# A nanobody on the strand face of a DUF4286 protein

A phenylalanine on one of the target's strands lies against both CDR1 and CDR3 of the starting nanobody. The target is a DUF4286 domain-containing protein from Porphyromonas macacae.

Target sequence: MILYNTSFFIEKSLEQEFIDFYEKHLLSLIQAESLFEKFAMFRITTQHDPEMAGYALHLYVRNREILGEYIERIQPEFAEVLSKRFGERVLSFSTEMEQI

Starting nanobody: QVQLQESGGGLVQPGGSLRLSCAASGSTFSDNQFGWYRQPPGKQREWVATISDRGSTKYADSVKGRFAISRDNAKNTVYLQMNDLKPEDTAVYYCNAIDPYQASWGQGTQVTVSS

Co-folded model of the target and the binder:
């Protein structure tokens, strides 16, 4: 089992807009694919900068072949949709982790 | 968490060059993505450049070919080489760092391009 995390950092003034956008548009991109064993969006509660909010999207995939398909086909579409709405005001960072 | 301090700003003539430095402390420098942003007078902060933890770079169209972001993991420092500076490059320049759980900003350094 592989966990692919993408963290999003946004100004607090845009936090609700980001949540609404995720639920309305990005969630459907994730749900349209049968790649994930499970997924969830988490609010990062330990973010120290008081002007920033952090969110972590956890995507669970069976193996690296499935992760490769996500990274090459789906993640660019996800990034494009975010960029059109928020531009450079949403920062993202992705991390791959393997279950032990 | 990483702490960031920018330096190297100043007054420069149009066509001149500056190199900004962003000193990072607080460990795990190599695990962070870094970026440069700028805030022109009376405007919102805008993105300039990003360098990933693996060294991949991206640039705003307004600075492509003129600016270069780099990192020196041995010195825990990120750089922004700014060439062919124009009056519209006048701004406070901020570096930032992100990892899976934290976003951090520096305090900024002033760059003024004026004759």
């Amino acid at each position: 089992m592989i966990l692919y995390n993408t963290s999003f950092f946004i100004e607090k003034s845009l936090e609700q807009e980001f949540i609404d956008f995720y639920e309305k548009h990005l969630l459907s991109l994730i749900q349209a694919e049968s790649l994930f064993e499970k997924f969830a969006m988490f609010r990062i509660t330990t973010q120290h900068d008081p002007e920033m909010a952090g969110y972590a999207l956890h995507l669970y995939v069976r193996n690296r072949e499935i992760l490769g398909e996500y990274i090459e086909r789906i993640q660019p579409e996800f990034a494009e949709v975010l960029s059109k709405r928020f531009g450079e005001r949403v920062l993202s960072f992705s991390t791959e982790m393997e279950q032990i | 968490q990483v702490q960031l301090q920018e330096s190297g700003g100043g007054l420069v003539q149009p066509g001149g060059s500056l190199r900004l430095s962003c000193a990072a402390s607080g460990s795990t420098f190599s695990d962070n993505q870094f970026g440069w942003y700028r805030q022109p007078p009376g405007k919102q902060r805008e993105w300039v450049a990003t360098i990933s933890d693996r060294g991949s770079t991206k640039y705003a169209d307004s600075v492509k070919g003129r600016f270069a972001i780099s990192r020196d993991n041995a010195k825990n420092t990120v750089y922004l080489q700014m060439n062919d500076l124009k009056p519209e490059d006048t701004a406070v320049y901020y570096c930032n760092a992100i990892d899976p759980y934290q976003a951090s900003w520096g305090q900024g350094t002033q760059v003024t391009v004026s004759s």

Numbering runs sequentially along each chain, with no antibody scheme, and mutations always belong to the binder. All structures and binding outcomes here are computed, and none has been measured.

That phenylalanine is target F93, contacted by binder Q33, I98 and P100. Nearby strands carry target F9 and L91, and a target loop presents Q47 and H48. Each trial mutates the best design so far, called the reference.

## CDR3 along the strands

Trial 1. If D53N+N96K+Y101F+A103G is introduced, predicted binding weakens sharply. Binder D53, N96 and Y101 only graze the target beforehand, while A103 rests on target F9 and hydrogen-bonds through its backbone to target Q47. The variant cannot be placed reliably, so no single mutation can be blamed.

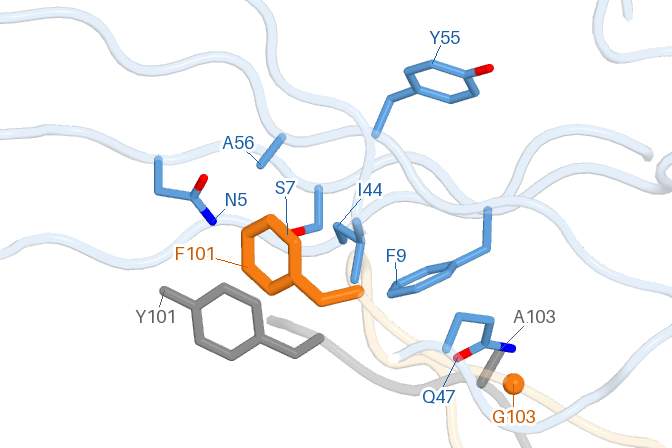
Y101F and A103G overlaid on the earlier pose near target F9, I44 and Q47, with old side chains gray, new ones orange and target residues blue. Dashes in these pictures mark polar contacts in a single prediction; the text follows the consensus of the predictions, so the two can differ.

Trial 2. Benchmarked against the reference, D99G ranks higher for predicted binding and is carried forward. Neither side chain does much at the interface. The gain appears at binder Y101, which now settles against target N5 and A56 and hydrogen-bonds to target H58, while binder Q102 loses its packing with target H48. Glycine probably lets CDR3 bend into a shape that seats the tyrosine.

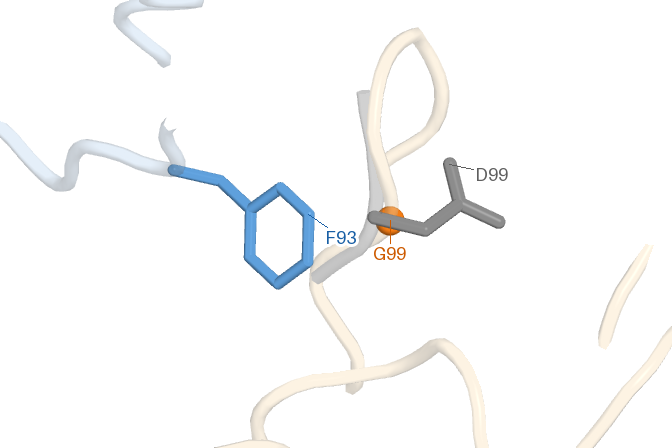
D99G beside target F93.

## Around target F93

Trial 3. D31G: no predicted gain or loss, so the reference stays. This CDR1 position only brushes target F93 with either residue. Binder Q1 loses contact with target H48, and binder W105 loses its backbone hydrogen bond to target D49, apparently at little cost.

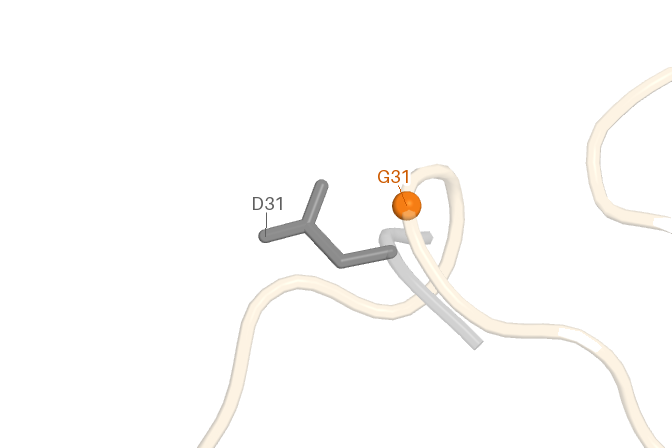
D31G, with no target residue close enough to draw.

Trial 4. With N96L+I98G+G99F+S104A, binding is expected to weaken. Binder L96 gains packing against target L91, but G98 gives up the isoleucine's hydrophobic contact with target F9, L91 and F93. Binder F99 makes only glancing contact and A104 nothing steady. Stripping position 98 is a plausible cause, though this combination cannot isolate it.

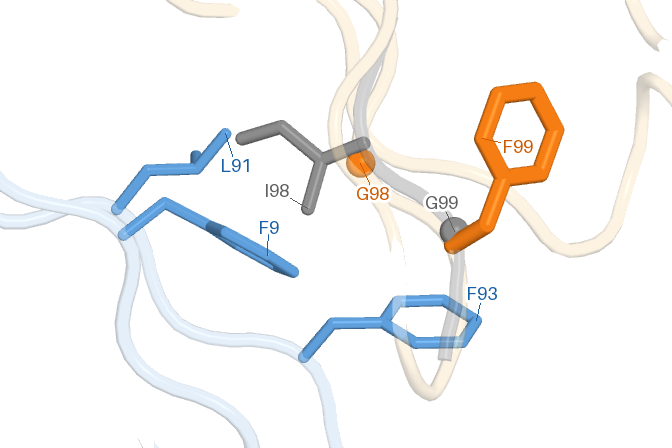
I98G and G99F with target F9, L91 and F93.

Trial 5. Against the reference, Q33K ranks lower for predicted binding. The CDR1 lysine keeps the contact with target F93 and adds a hydrogen bond to the backbone of target S92. Elsewhere, binder D53 leaves target F93 and the bond from binder W105 to target D49 disappears. A new hydrogen bond may not repay the cost of putting a charge beside a hydrophobic patch.

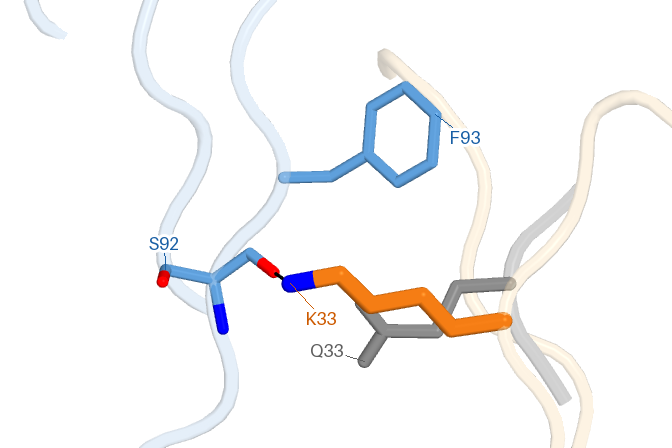
Q33K with target S92 and F93.

## CDR3 between the strands and the target loop

Trial 6. Y101F: a drop, predicted to bind worse. The tyrosine nestles among target N5, I44 and A56 and hydrogen-bonds to target H58. Phenylalanine lacks the hydroxyl and loses the packing too, merely skimming target F9, I44, T46 and Q47. The hydroxyl seems to hold the ring in place.

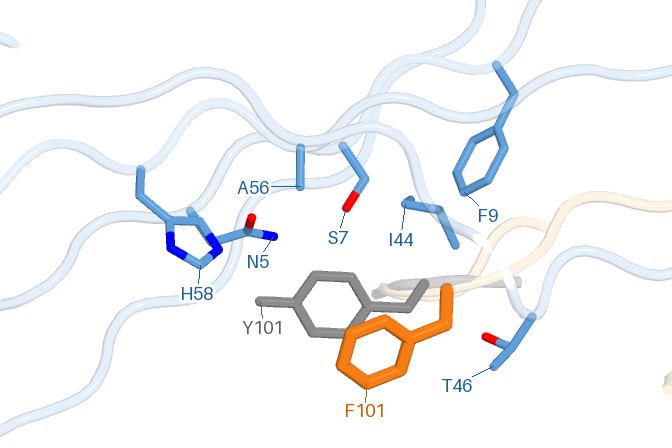
Y101F with target N5, I44, A56 and H58.

Trial 7. If D53S+P100W+Y101F+S104R goes in, modelled binding falls steeply. In the reference, binder D53 and P100 lie against target F93, the P100 backbone bonds to target S7, and binder S104 sits lightly by target D49. No dependable pose emerges for the variant. It includes the unfavorable Y101F, and the other mutations' shares are unknown.

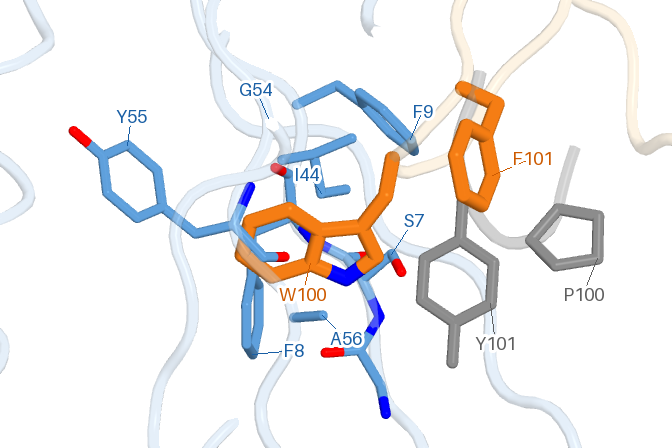
Y101F and P100W overlaid on the earlier pose near target S7, F9, I44 and A56.

Trial 8. Compared with the reference, A103P ranks far lower for predicted binding. The alanine touches target F9 and makes a backbone hydrogen bond to target Q47, while the proline variant has no trustworthy pose. Proline lacks a backbone NH and restricts the chain, either of which could disrupt that bond.

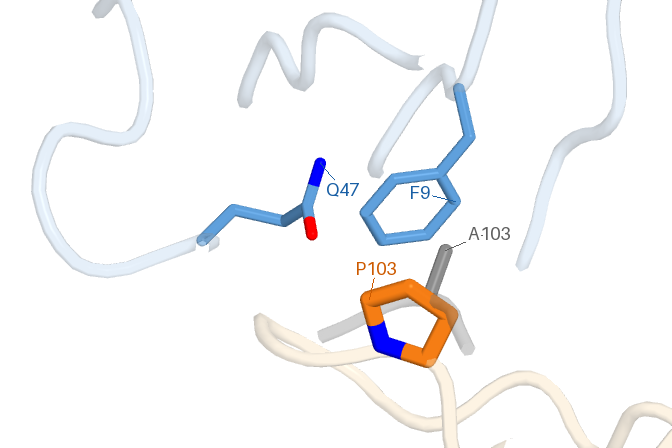
A103P with target F9 and Q47.

Trial 9. Y101W: set aside, with weaker predicted binding. Tryptophan still contacts target N5 and I44, but loses target A56 and the hydrogen bond to target H58. The larger ring apparently fills part of the site without putting a polar group where tyrosine does.

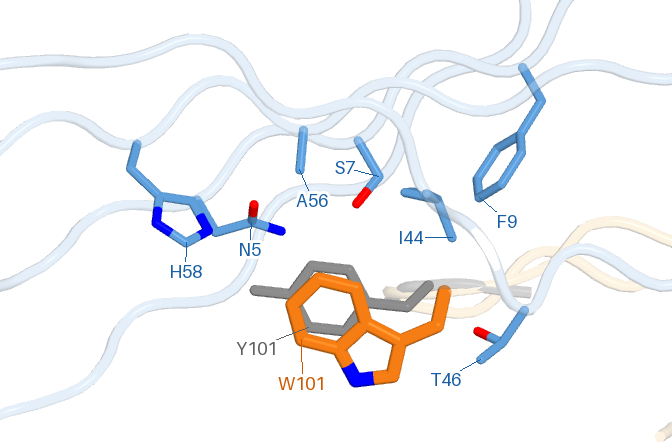
Y101W with target N5, I44, A56 and H58.

Trial 10. Introduce A103F and predicted binding improves, making this the reference. Phenylalanine keeps the contact with target F9 and the backbone bond to target Q47, and extends to target M52 and L91. It probably fills hydrophobic space that alanine leaves empty.

The framework engages differently too: binder R45 forms a salt bridge with target E51, and binder W47 makes a backbone hydrogen bond to target E88. Binder P100 also reaches target T95. These gains appear to outweigh contacts lost at binder Q1, D53 and Q102.

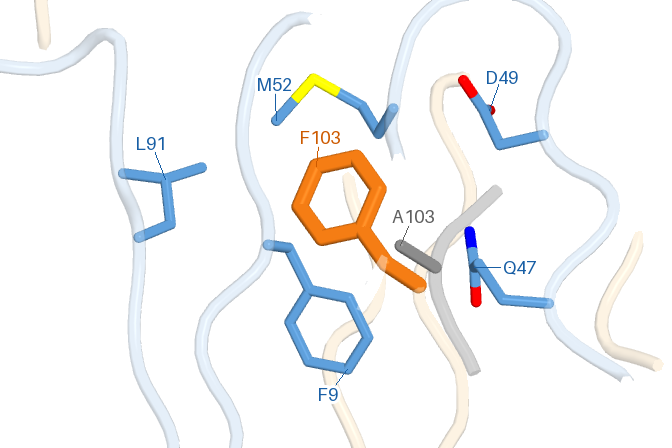
A103F with target F9, Q47, M52 and L91.

Trial 11. Benchmarked against this reference, Y101A ranks far lower for predicted binding. Alanine gives up both the packing with target N5, I44 and A56 and the bond to target H58, leaving only faint contacts. Binder P100 also loses target T95, suggesting that the tyrosine steadies its neighbor.

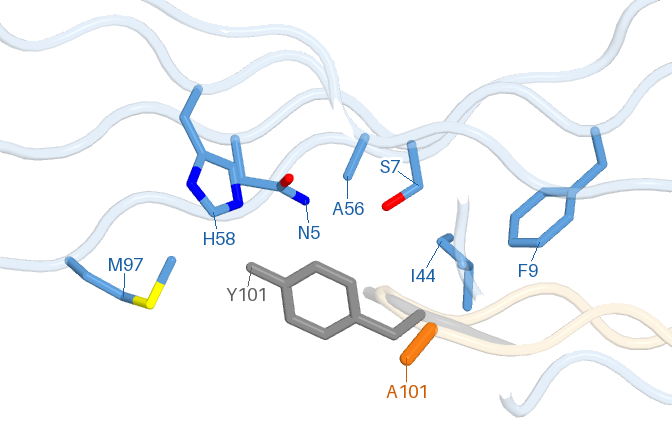
Y101A with target N5, I44, A56 and H58.

Trial 12. Y101I: discarded, with far worse predicted binding. Isoleucine loses the same contacts as alanine, including the one between binder P100 and target T95. Greasy bulk alone seems no substitute for a long, flat ring with a polar tip.

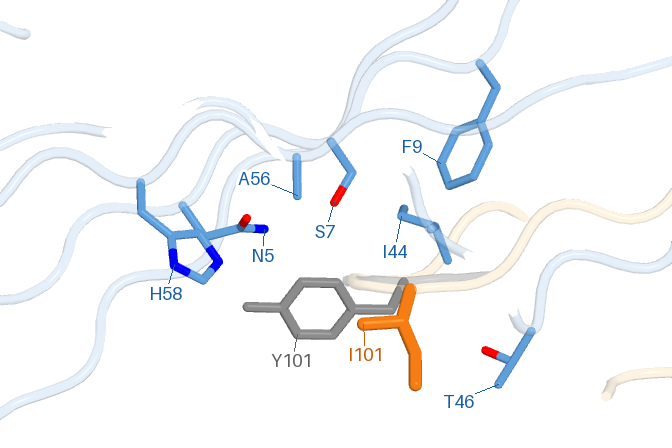
Y101I with target N5, I44, A56 and H58.

## CDR1, CDR2 and the CDR3 contact surface

Trial 13. If T28S is introduced, predicted binding stays about the same, and the reference is unchanged. Neither residue at this CDR1 position makes steady contact with the target, so the missing methyl probably has little to affect.

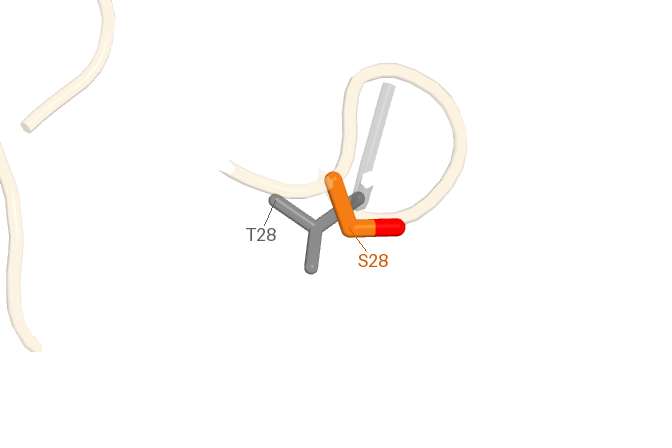
T28S, with no target residue close enough to draw.

Trial 14. Next to the reference, P100R ranks far lower for predicted binding. The proline lies against target F93 and T95, with backbone hydrogen bonds to target N5 and S7. With arginine, the binder's position becomes uncertain. The compact, rigid ring probably both fits the surface and holds the backbone ready to bond.

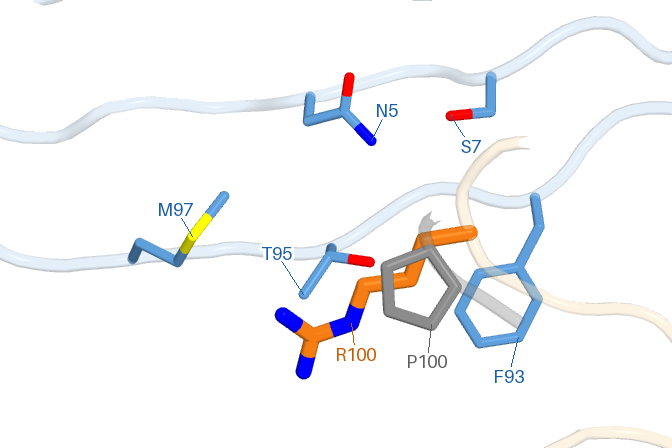
P100R overlaid on the earlier pose near target N5, S7, F93 and T95.

Trial 15. D31Y+G99R+F103N+S104I: dropped, with much weaker predicted binding. Binder D31, G99 and S104 have only light contacts beforehand, but the set removes both the flexible glycine and the ring lying against target F9, M52 and L91. Either loss could matter, and without a credible pose the contacts cannot say which.

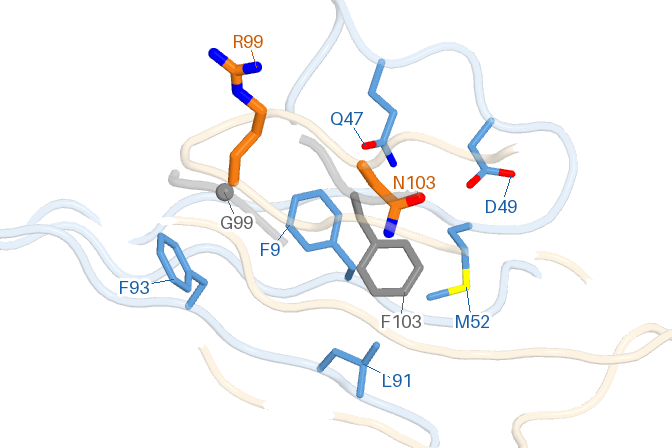
F103N and G99R with target F9, M52, L91 and F93.

Trial 16. With S30E+D31G+R54G+F103H, binding is expected to improve, and the whole set is carried forward. Binder positions 30 and 54 have no steady target contact before or after, and position 31 still just grazes target F93. Histidine keeps a flat ring against target F9 and L91 and the backbone bond to target Q47, but loses target M52. The contacts do not explain the gain. D31G alone was neutral on an earlier reference, and none of the other mutations is isolated.

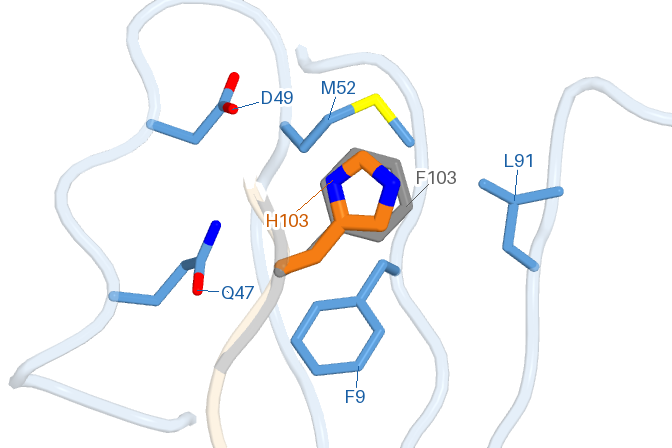
F103H with target F9, Q47, M52 and L91.

Trial 17. Benchmarked against the reference, I98A ranks lower for predicted binding. Isoleucine spans target F9, L91, S92 and F93, whereas alanine reaches only F93. Binder W105 also loses its backbone bond to target D49. A methyl appears too small to cover this patch, consistent with the suspicion about I98G in trial 4.

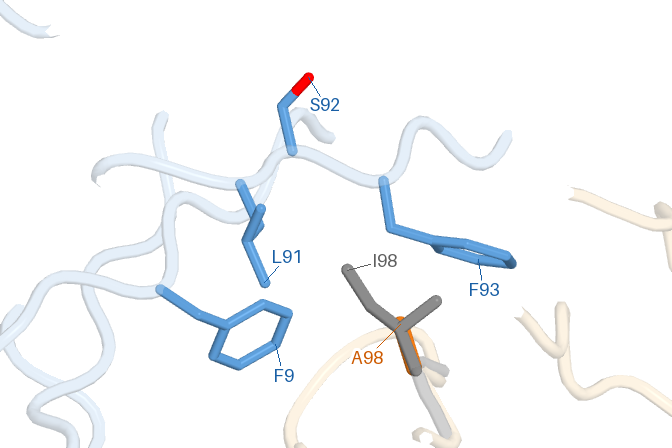
I98A with target F9, L91, S92 and F93.

## The whole interface

The best design overall comes from trial 16 and differs from the start by S30E+D31G+R54G+D99G+A103H. Its predicted binding is far better than the starting nanobody's, and its modelled interface is moderately confident.

Final nanobody: QVQLQESGGGLVQPGGSLRLSCAASGSTFEGNQFGWYRQPPGKQREWVATISDGGSTKYADSVKGRFAISRDNAKNTVYLQMNDLKPEDTAVYYCNAIGPYQHSWGQGTQVTVSS

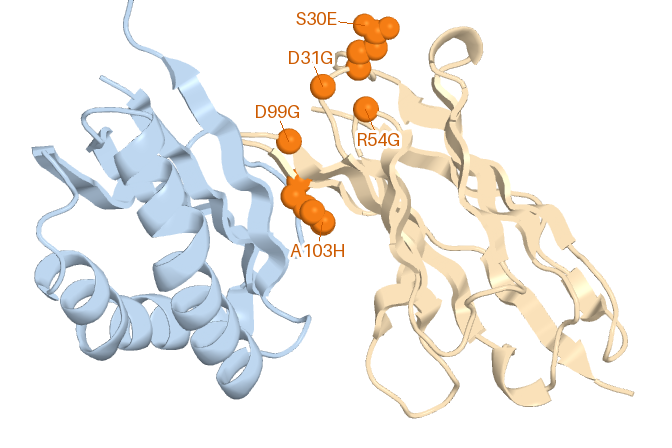
The final complex, target pale blue and binder pale orange, with side chains that differ from the start as orange spheres.

The predictions favor an interface carried by CDR3. At binder position 98, they prefer a sizeable hydrophobic side chain covering target F9, L91 and F93. Glycine at 99 seems to let the loop seat itself, and proline at 100 fits against target F93 and T95 while its backbone bonds to target N5 and S7. Position 101 wants tyrosine, whose ring and hydrogen bond to target H58 no tested replacement matches. Position 103 favors a flat ring against target F9 and L91, phenylalanine or the final design's histidine, with its backbone free to bond to target Q47.

Around that core, binder Q33 contacts target F93, and the framework contributes Y37 against target L91, R45 paired with target E51, W47 bonded to target E88, and W105 alongside target D49, E51, M52 and L91. Binder positions 28 and 31 tolerate the smaller residues tried singly. The predictions argue against shrinking position 98, replacing Y101, or introducing lysine at 33, arginine at 100 or proline at 103.